How does a small helical protein hold on to a surface where greasy side chains, exposed backbone and charges all lie close together? That is the problem posed by this site on the biotin carboxyl carrier protein of acetyl-CoA carboxylase from Actinomycetes. Its strands display aromatic, aliphatic and acidic residues beside a loop rich in proline and glycine, and any polar group that a binder covers needs a partner to replace its water.

The target sequence is MATHEISTPLPGIFYRSPGPGKPPYVSEGDHVDAGQAIGLVEIMKQFSEVKSDVAGVIDEFVVDDLGEVDPGTVIAILTEDQ

The 69-residue minibinder starts as GREYSEREAEEVYRYLEEEIRRNFPEEYLREFRETGRRIAGLPPSRRVRKLEAFYRFFERDAELERRRQ

Predicted structure:
């Protein structure tokens, strides 16, 4: 099993959910598919979904909701499917 | 971004709080106030940047909900 890190190449603010009061896209321990949105980042007043490159299980969200991110900041750690 | 004093950050908070109260559903106001509490320990300029970002997050959500209707 391989560990995979999800990061963003863009500076911004990270959100765990698609909107205020809404449940997070995914939680630690959840399985995700490749291309599945796991969070949201706002960069220069524009929003982009953060998507997993791989199918796997979310081990940890390293960045909290409303956390500031820079290029290369690890947002989440996954265990990749075989 | 510009530097903000503690007083100016508080003024931004109150202005945005009132905008939300007038223009958005009540649950948005609760979420905004909770966020304000979570970031209260940050320096004022950082608080302002996060409050303004969070307000845009609300605007996005409201726009998306409007499109569904």
């Amino acid at each position: 099993m391989a560990t995979h890190e999800i990061s963003t190449p863009l500076p911004g603010i990270f959100y765990r959910s698609p909107g205020p009061g809404k449940p997070p896209y995914v939680s630690e321990g959840d399985h995700v598919d490749a291309g599945q949105a796991i969070g949201l980042v706002e960069i220069m007043k524009q929003f982009s979904e953060v998507k997993s490159d791989v199918a796997g299980v979310i081990d940890e969200f390293v960045v909290d909701d409303l956390g500031e991110v820079d290029p290369g900041t690890v947002i989440a750690i996954l265990t990749e499917d075989q | 971004g510009r530097e903000y004093s503690e007083r100016e950050a508080e003024e931004v908070y109150r202005y945005l709080e009132e905008e939300i109260r007038r223009n958005f559903p009540e649950e948005y106001l609760r979420e905004f106030r909770e966020t304000g509490r979570r970031i209260a320990g940050l320096p004022p300029s950082r608080r302002v940047r996060k409050l303004e970002a969070f307000y845009r997050f609300f605007e996005r959500d409201a726009e998306l909900e409007r499109r569904r209707q």

Every structure here is computed, and every effect on binding reflects how a structure prediction model rates the interface, with nothing measured in a lab.

The binder's third helix lies across the target's Tyr15, Leu40 and Phe47 and the loop from Pro18 to Lys22. Its second helix reaches the target's Pro20, Asp65 and Leu66. Each round alters the parent sequence, meaning the best design so far, and is compared with it.

Round 1 makes the substitution F58Y in the third helix, and it scores below the parent sequence. The binder's Phe58 rests against the target's Pro20, whereas the tyrosine variant cannot be placed reliably on the target. An added hydroxyl may be awkward in this nonpolar contact, though there is no dependable structure to confirm it.

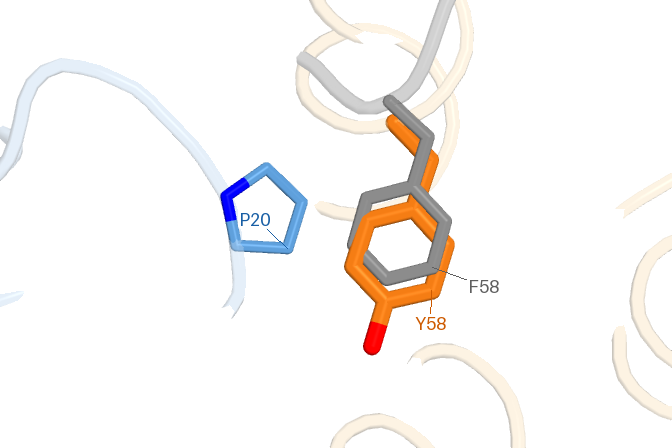
F58Y beside the target's Pro20, with the old side chain in gray, the new one in orange and the target in blue. These views use one predicted model apiece and draw its polar contacts as dashes; some don't hold up in repeat predictions, and the text doesn't count them.

Round 2 combines E31A in the second helix with K50L in the third, and also scores below the parent sequence. The binder's Glu31 touches the target's Pro20, while its Lys50 lies against the target's Glu68 and donates a hydrogen bond to the backbone of Leu66. A leucine side chain cannot make that bond, but the variant's placement is uncertain and either substitution could be responsible.

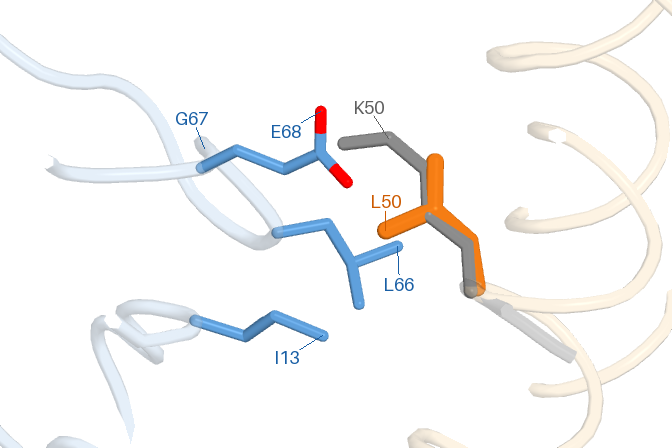
K50L with the target's Ile13, Leu66, Gly67 and Glu68.

In round 3, A53S in the third helix scores far above the parent sequence. The binder's Ala53 makes only a backbone hydrogen bond with the target's Tyr15. Serine keeps it, adds hydrogen bonds to the target's Tyr15 and Glu42, and nestles against Ile13. Nearby, the binder's Arg49 now meets Ile13 too, and its Phe54 gains a backbone hydrogen bond with Tyr15. A small hydroxyl seems to satisfy the polar groups here without pushing the helix away. A53S is carried forward.

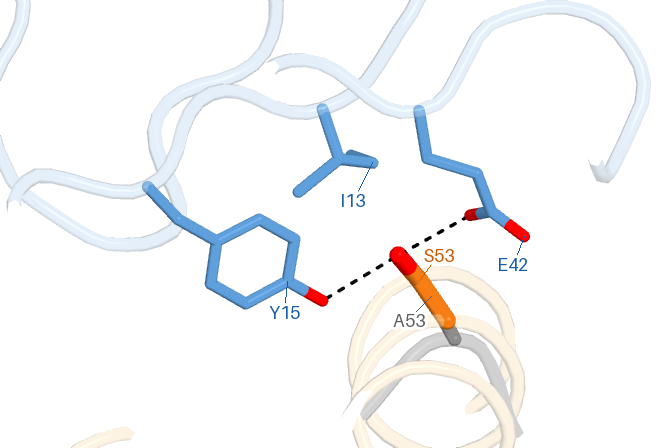
A53S among the target's Ile13, Tyr15 and Glu42.

Round 4 tries K50F, which scores far below the new parent sequence. No trustworthy complex emerges. Like leucine, phenylalanine lacks the amine that bonds to the backbone of the target's Leu66, and it removes a positive charge beside Glu68, so this spot probably prefers a flexible hydrogen bond donor.

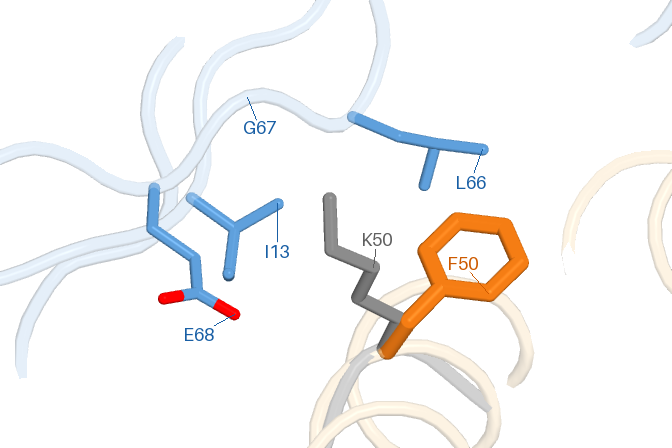
K50F, overlaid on the earlier design's pose, near the target's Ile13, Leu66 and Glu68.

Round 5 pairs Y15E in the binder's first helix with F57Y in its third, and the result scores far above the parent sequence. The binder's Phe57 sits at the center of the site, surrounded by the target's Tyr15, Pro18, Gly19, Pro20, Leu40 and Phe47. Tyrosine preserves that packing and adds hydrogen bonds to the target's Ser17 side chain and the backbone of Ser17 and Gly19. Binder position 15 has no lasting contact with the target before or after. It is tempting to credit the new bonds, but this round cannot separate the substitutions. Both are kept.

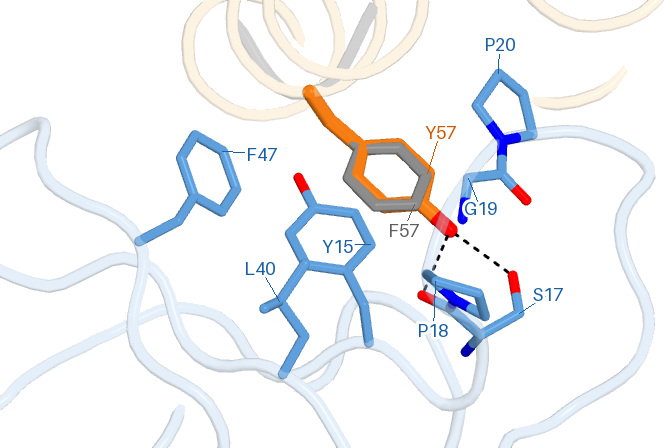
F57Y with the target's Tyr15, Ser17 to Pro20, Leu40 and Phe47.

With F54W and Y57R, round 6 scores below the parent sequence. The binder's Phe54 lies against the target's Tyr15 and Leu66; tryptophan trades that packing for Pro20 while keeping the backbone hydrogen bond. Arg57 reaches the same neighbors as tyrosine but loses the bond to the target's Gly19, and the binder's Arg60 loses its bond to Pro18. The cost could come from the bulkier ring, from putting a charge in largely nonpolar surroundings, or from both.

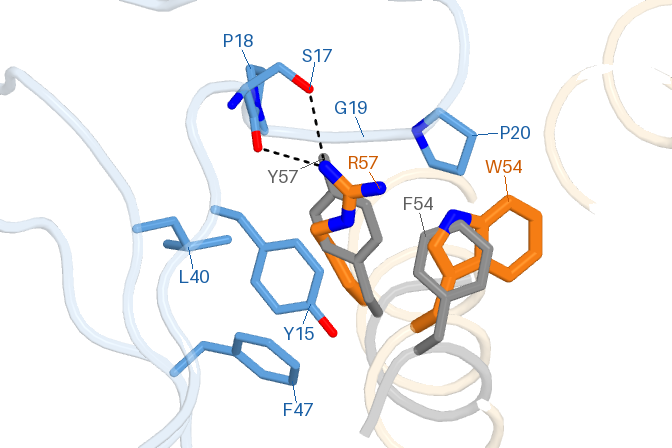
F54W and Y57R with target residues including Tyr15, Ser17, Pro20 and Phe47.

Round 7 tests R56Y and Y57F, both in the third helix, and scores about level with the parent sequence, which stays in place. The binder's Tyr56 gives up arginine's salt bridge to the target's Glu42 but still leans on Lys45 and Phe47. Phe57 keeps the ring contacts without the hydroxyl's bonds, and the binder's Phe54 slips off the target's Leu66. Those interactions appear dispensable in this combination.

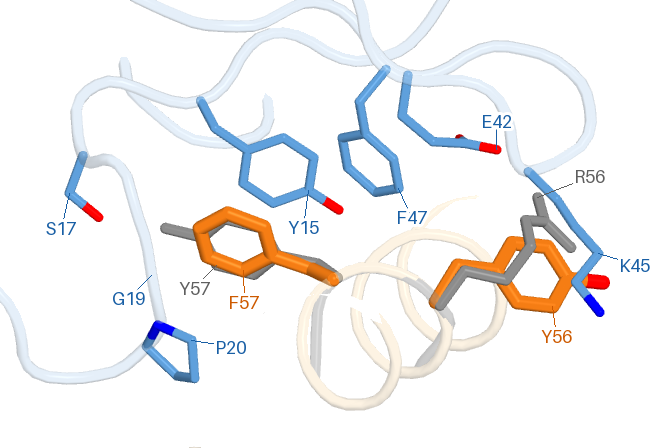
R56Y and Y57F with target residues including Ser17, Glu42, Lys45 and Phe47.

R56K, in round 8, scores below the parent sequence. Lysine retains the positive charge, yet it touches only the target's Phe47, losing both Glu42 and Lys45. Since tyrosine is tolerated without the salt bridge, the likelier explanation is shape: arginine and tyrosine each offer a broad, flat group for packing, which lysine lacks.

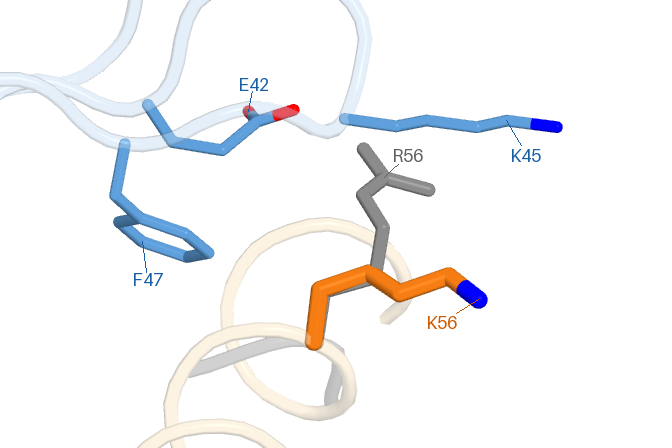
R56K beside the target's Glu42, Lys45 and Phe47.

Round 9 makes Y57F alone and scores about the same as the parent sequence, so tyrosine remains. The hydrogen bonds to the target's Ser17 and Gly19 vanish while the ring's packing survives, suggesting that they barely repay the cost of taking a hydroxyl out of water. This also points to Y15E as the source of the gain in round 5, an effect that the interface contacts do not explain.

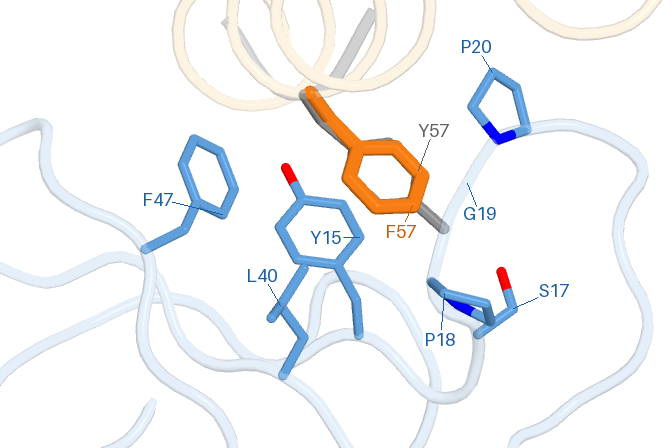
Y57F amid the target's Tyr15, Ser17 to Pro20, Leu40 and Phe47.

Round 10 puts R60W into the third helix and scores below the parent sequence. The binder's Arg60 lies over the target's Leu40 and Phe47 and hydrogen bonds to the backbone of Pro18. Tryptophan keeps only the packing. The binder's Glu31 also leaves the target's Pro20, and its Tyr57 loses a bond to Ser17, hinting that the large indole disturbs the surrounding fit.

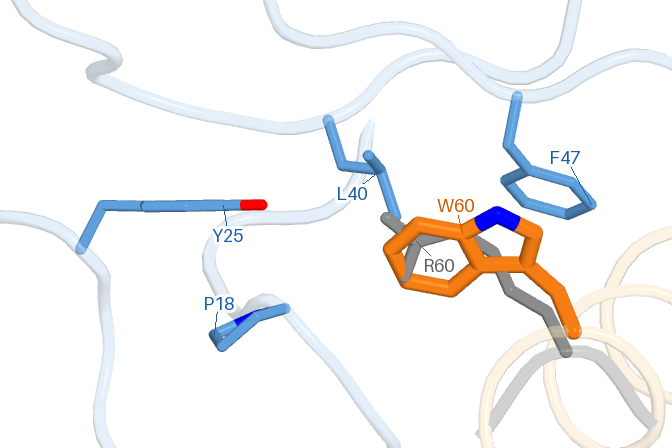
R60W with the target's Pro18, Tyr25, Leu40 and Phe47.

In round 11, the second-helix substitution Y28I scores below the parent sequence. Both side chains touch the target's Pro20. Elsewhere, the binder's Glu31 gains a hydrogen bond to the backbone of the target's Gly21, and its Tyr57 loses one to Ser17. Aromatic faces stack well against proline, so isoleucine may make a poorer version of the same contact.

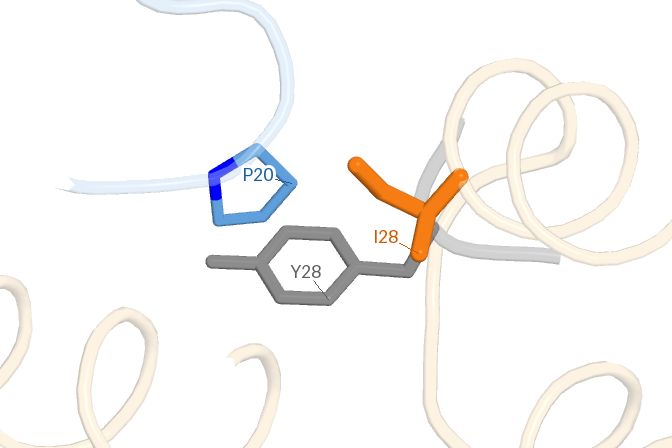
Y28I next to the target's Pro20.

Round 12 brings R49L and S53Q to the third helix, and the pair scores far below the parent sequence. The binder's Arg49 touches the target's Ile13 and forms a salt bridge with Glu68, whereas leucine holds no persistent contact. Gln53 still meets Ile13 but loses serine's hydrogen bonds to the target's Tyr15 and Glu42, and the binder's Phe54 loses its backbone bond as well. A new salt bridge from the binder's Lys50 to Glu68 does not make up the difference. Glutamine may be too long here, although its effect cannot be separated from leucine's.

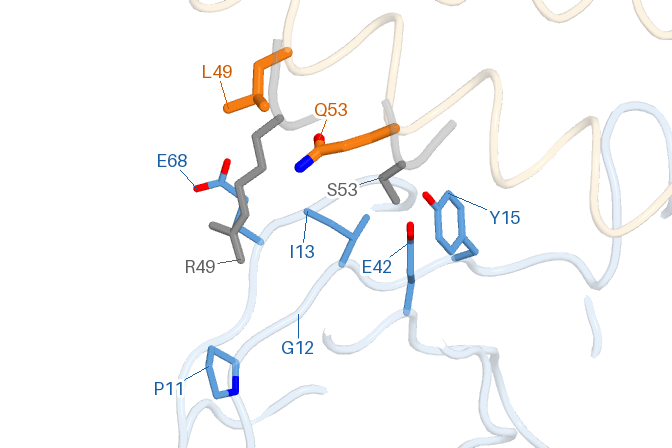
R49L and S53Q with target residues including Ile13, Tyr15, Glu42 and Glu68.

Round 13 changes the second helix with T35Y and R38W, scoring far below the parent sequence. The binder's Thr35 rests on the target's Leu66, and its Arg38 pairs with the target's Asp65. The variant has no reliable docked arrangement to inspect, but crowding by the large rings and removal of the salt bridge are both plausible causes.

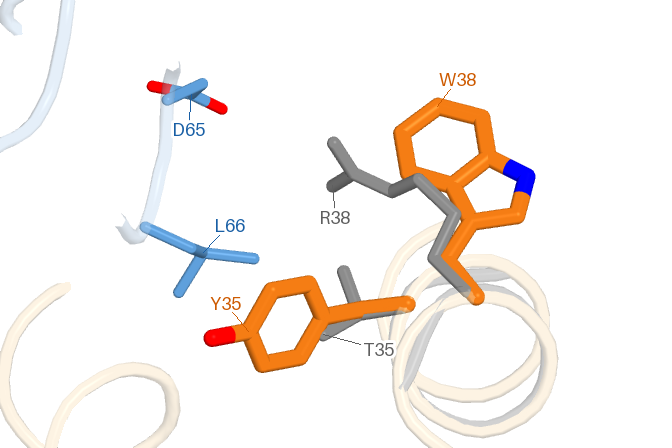
T35Y and R38W, overlaid on the earlier design's pose, beside the target's Asp65 and Leu66.

Round 14 joins Y57F with F58I and scores above the parent sequence. Phe57 again keeps the packing and sheds the hydrogen bonds. Because that substitution is neutral alone, F58I probably supplies the gain. Isoleucine only grazes the target's Pro20, where Phe58 sat against it, and the binder's Phe54 now contacts Pro20 in place of Leu66. The smaller side chain may give its neighbor room to settle against the loop. Both substitutions enter the parent sequence.

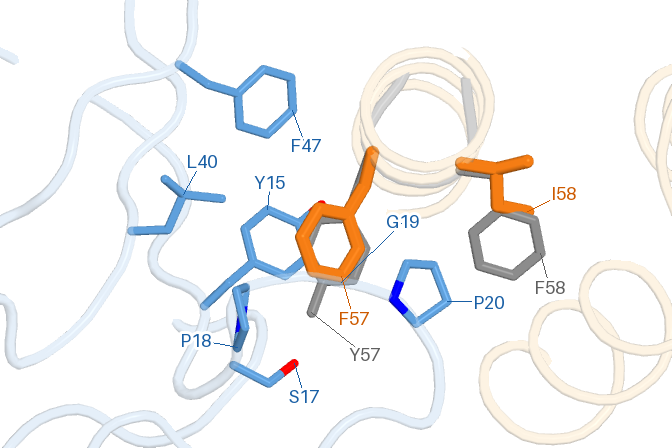
Y57F and F58I with the target's Tyr15, Ser17 to Pro20, Leu40 and Phe47.

E31Y and R60Y together, in round 15, score on a par with the parent sequence and are not retained. The binder's Tyr31 touches the target's Pro20 and Gly21, just as glutamate does. Its Tyr60 covers the target's Leu40 and Phe47 but lacks arginine's bond to Pro18. Losing that bond therefore seems insufficient to explain tryptophan's result in round 10, which makes size the stronger suspect.

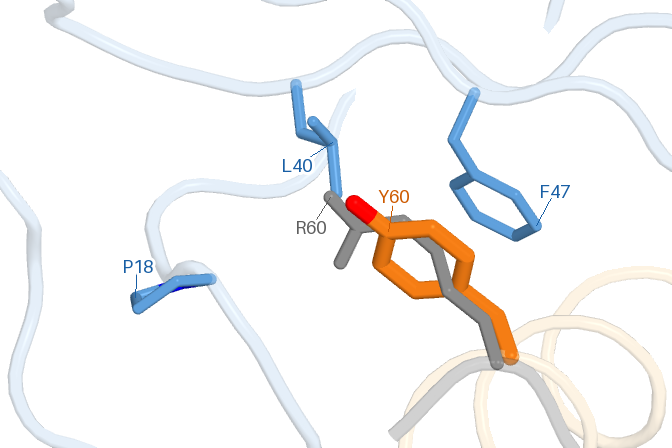
R60Y near the target's Pro18, Leu40 and Phe47.

Round 16 combines F57Y with R60Y and scores roughly even with the parent sequence, leaving it unchanged. The binder's Tyr57 regains hydrogen bonds to the backbone of the target's Ser17 and Gly19, while Tyr60 gives up the one to Pro18. Both positions keep their packing partners, which seems to matter more than the bonds they make to this loop.

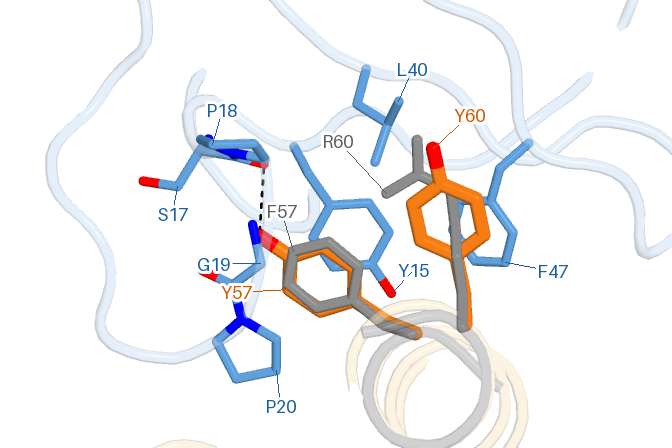
F57Y and R60Y with the target's Tyr15, Ser17 to Pro20, Leu40 and Phe47.

Round 17 isolates E31Y, which scores about level with the parent sequence and is not adopted. Either side chain lies against the target's Pro20 and Gly21, so this contact apparently has no particular need for a negative charge.

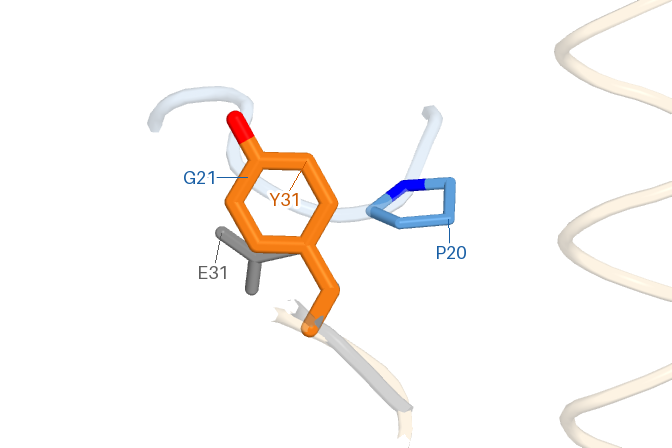
E31Y beside the target's Pro20 and Gly21.

The best design overall is the one from round 14. It carries Y15E, A53S and F58I, with position 57 back at its original phenylalanine. It scores far above the starting design, and its interface is predicted with confidence.

Its sequence is GREYSEREAEEVYRELEEEIRRNFPEEYLREFRETGRRIAGLPPSRRVRKLESFYRFIERDAELERRRQ

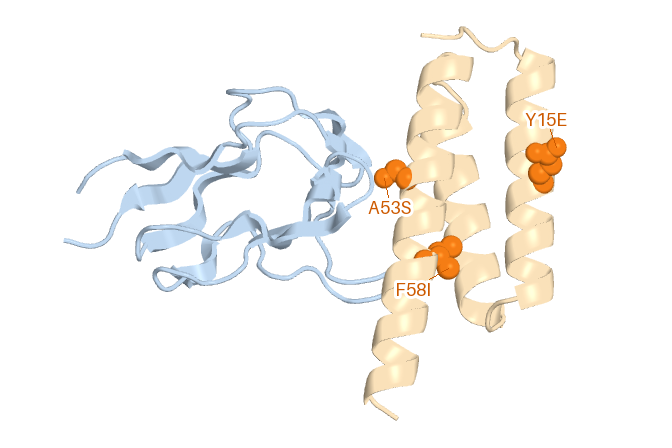
The whole final complex, with the target in pale blue, the binder in pale orange and the side chains that differ from the start as orange spheres.

For this target, the predictions favor a helix with a small hydrogen bonding residue next to an aromatic center. Serine at binder position 53 serves the target's Tyr15 and Glu42, while phenylalanine or tyrosine at 57 fills the space between the strands and the proline-rich loop. Around the target's Pro20, the preferred binder residues are Tyr28, Phe54 and the smaller Ile58, with either glutamate or tyrosine at 31. Binder positions 56 and 60 cover the target's Phe47 with arginine, and tyrosine is tolerated at each in the combinations tried. Away from the interface, glutamate is favored at binder position 15, for reasons that remain unclear.

The predictions also favor keeping the binder's Arg38, Arg49 and Lys50 facing the target's acidic stretch from Asp65 to Glu68, though only Lys50 is tested alone. They argue against a hydrophobic residue at 50, isoleucine at 28, lysine at 56, tyrosine at 58 and tryptophan at 60, and against the pairs F54W with Y57R, R49L with S53Q, and T35Y with R38W. Across the site, they reward close packing along the loop and well-placed polar partners beside the strands.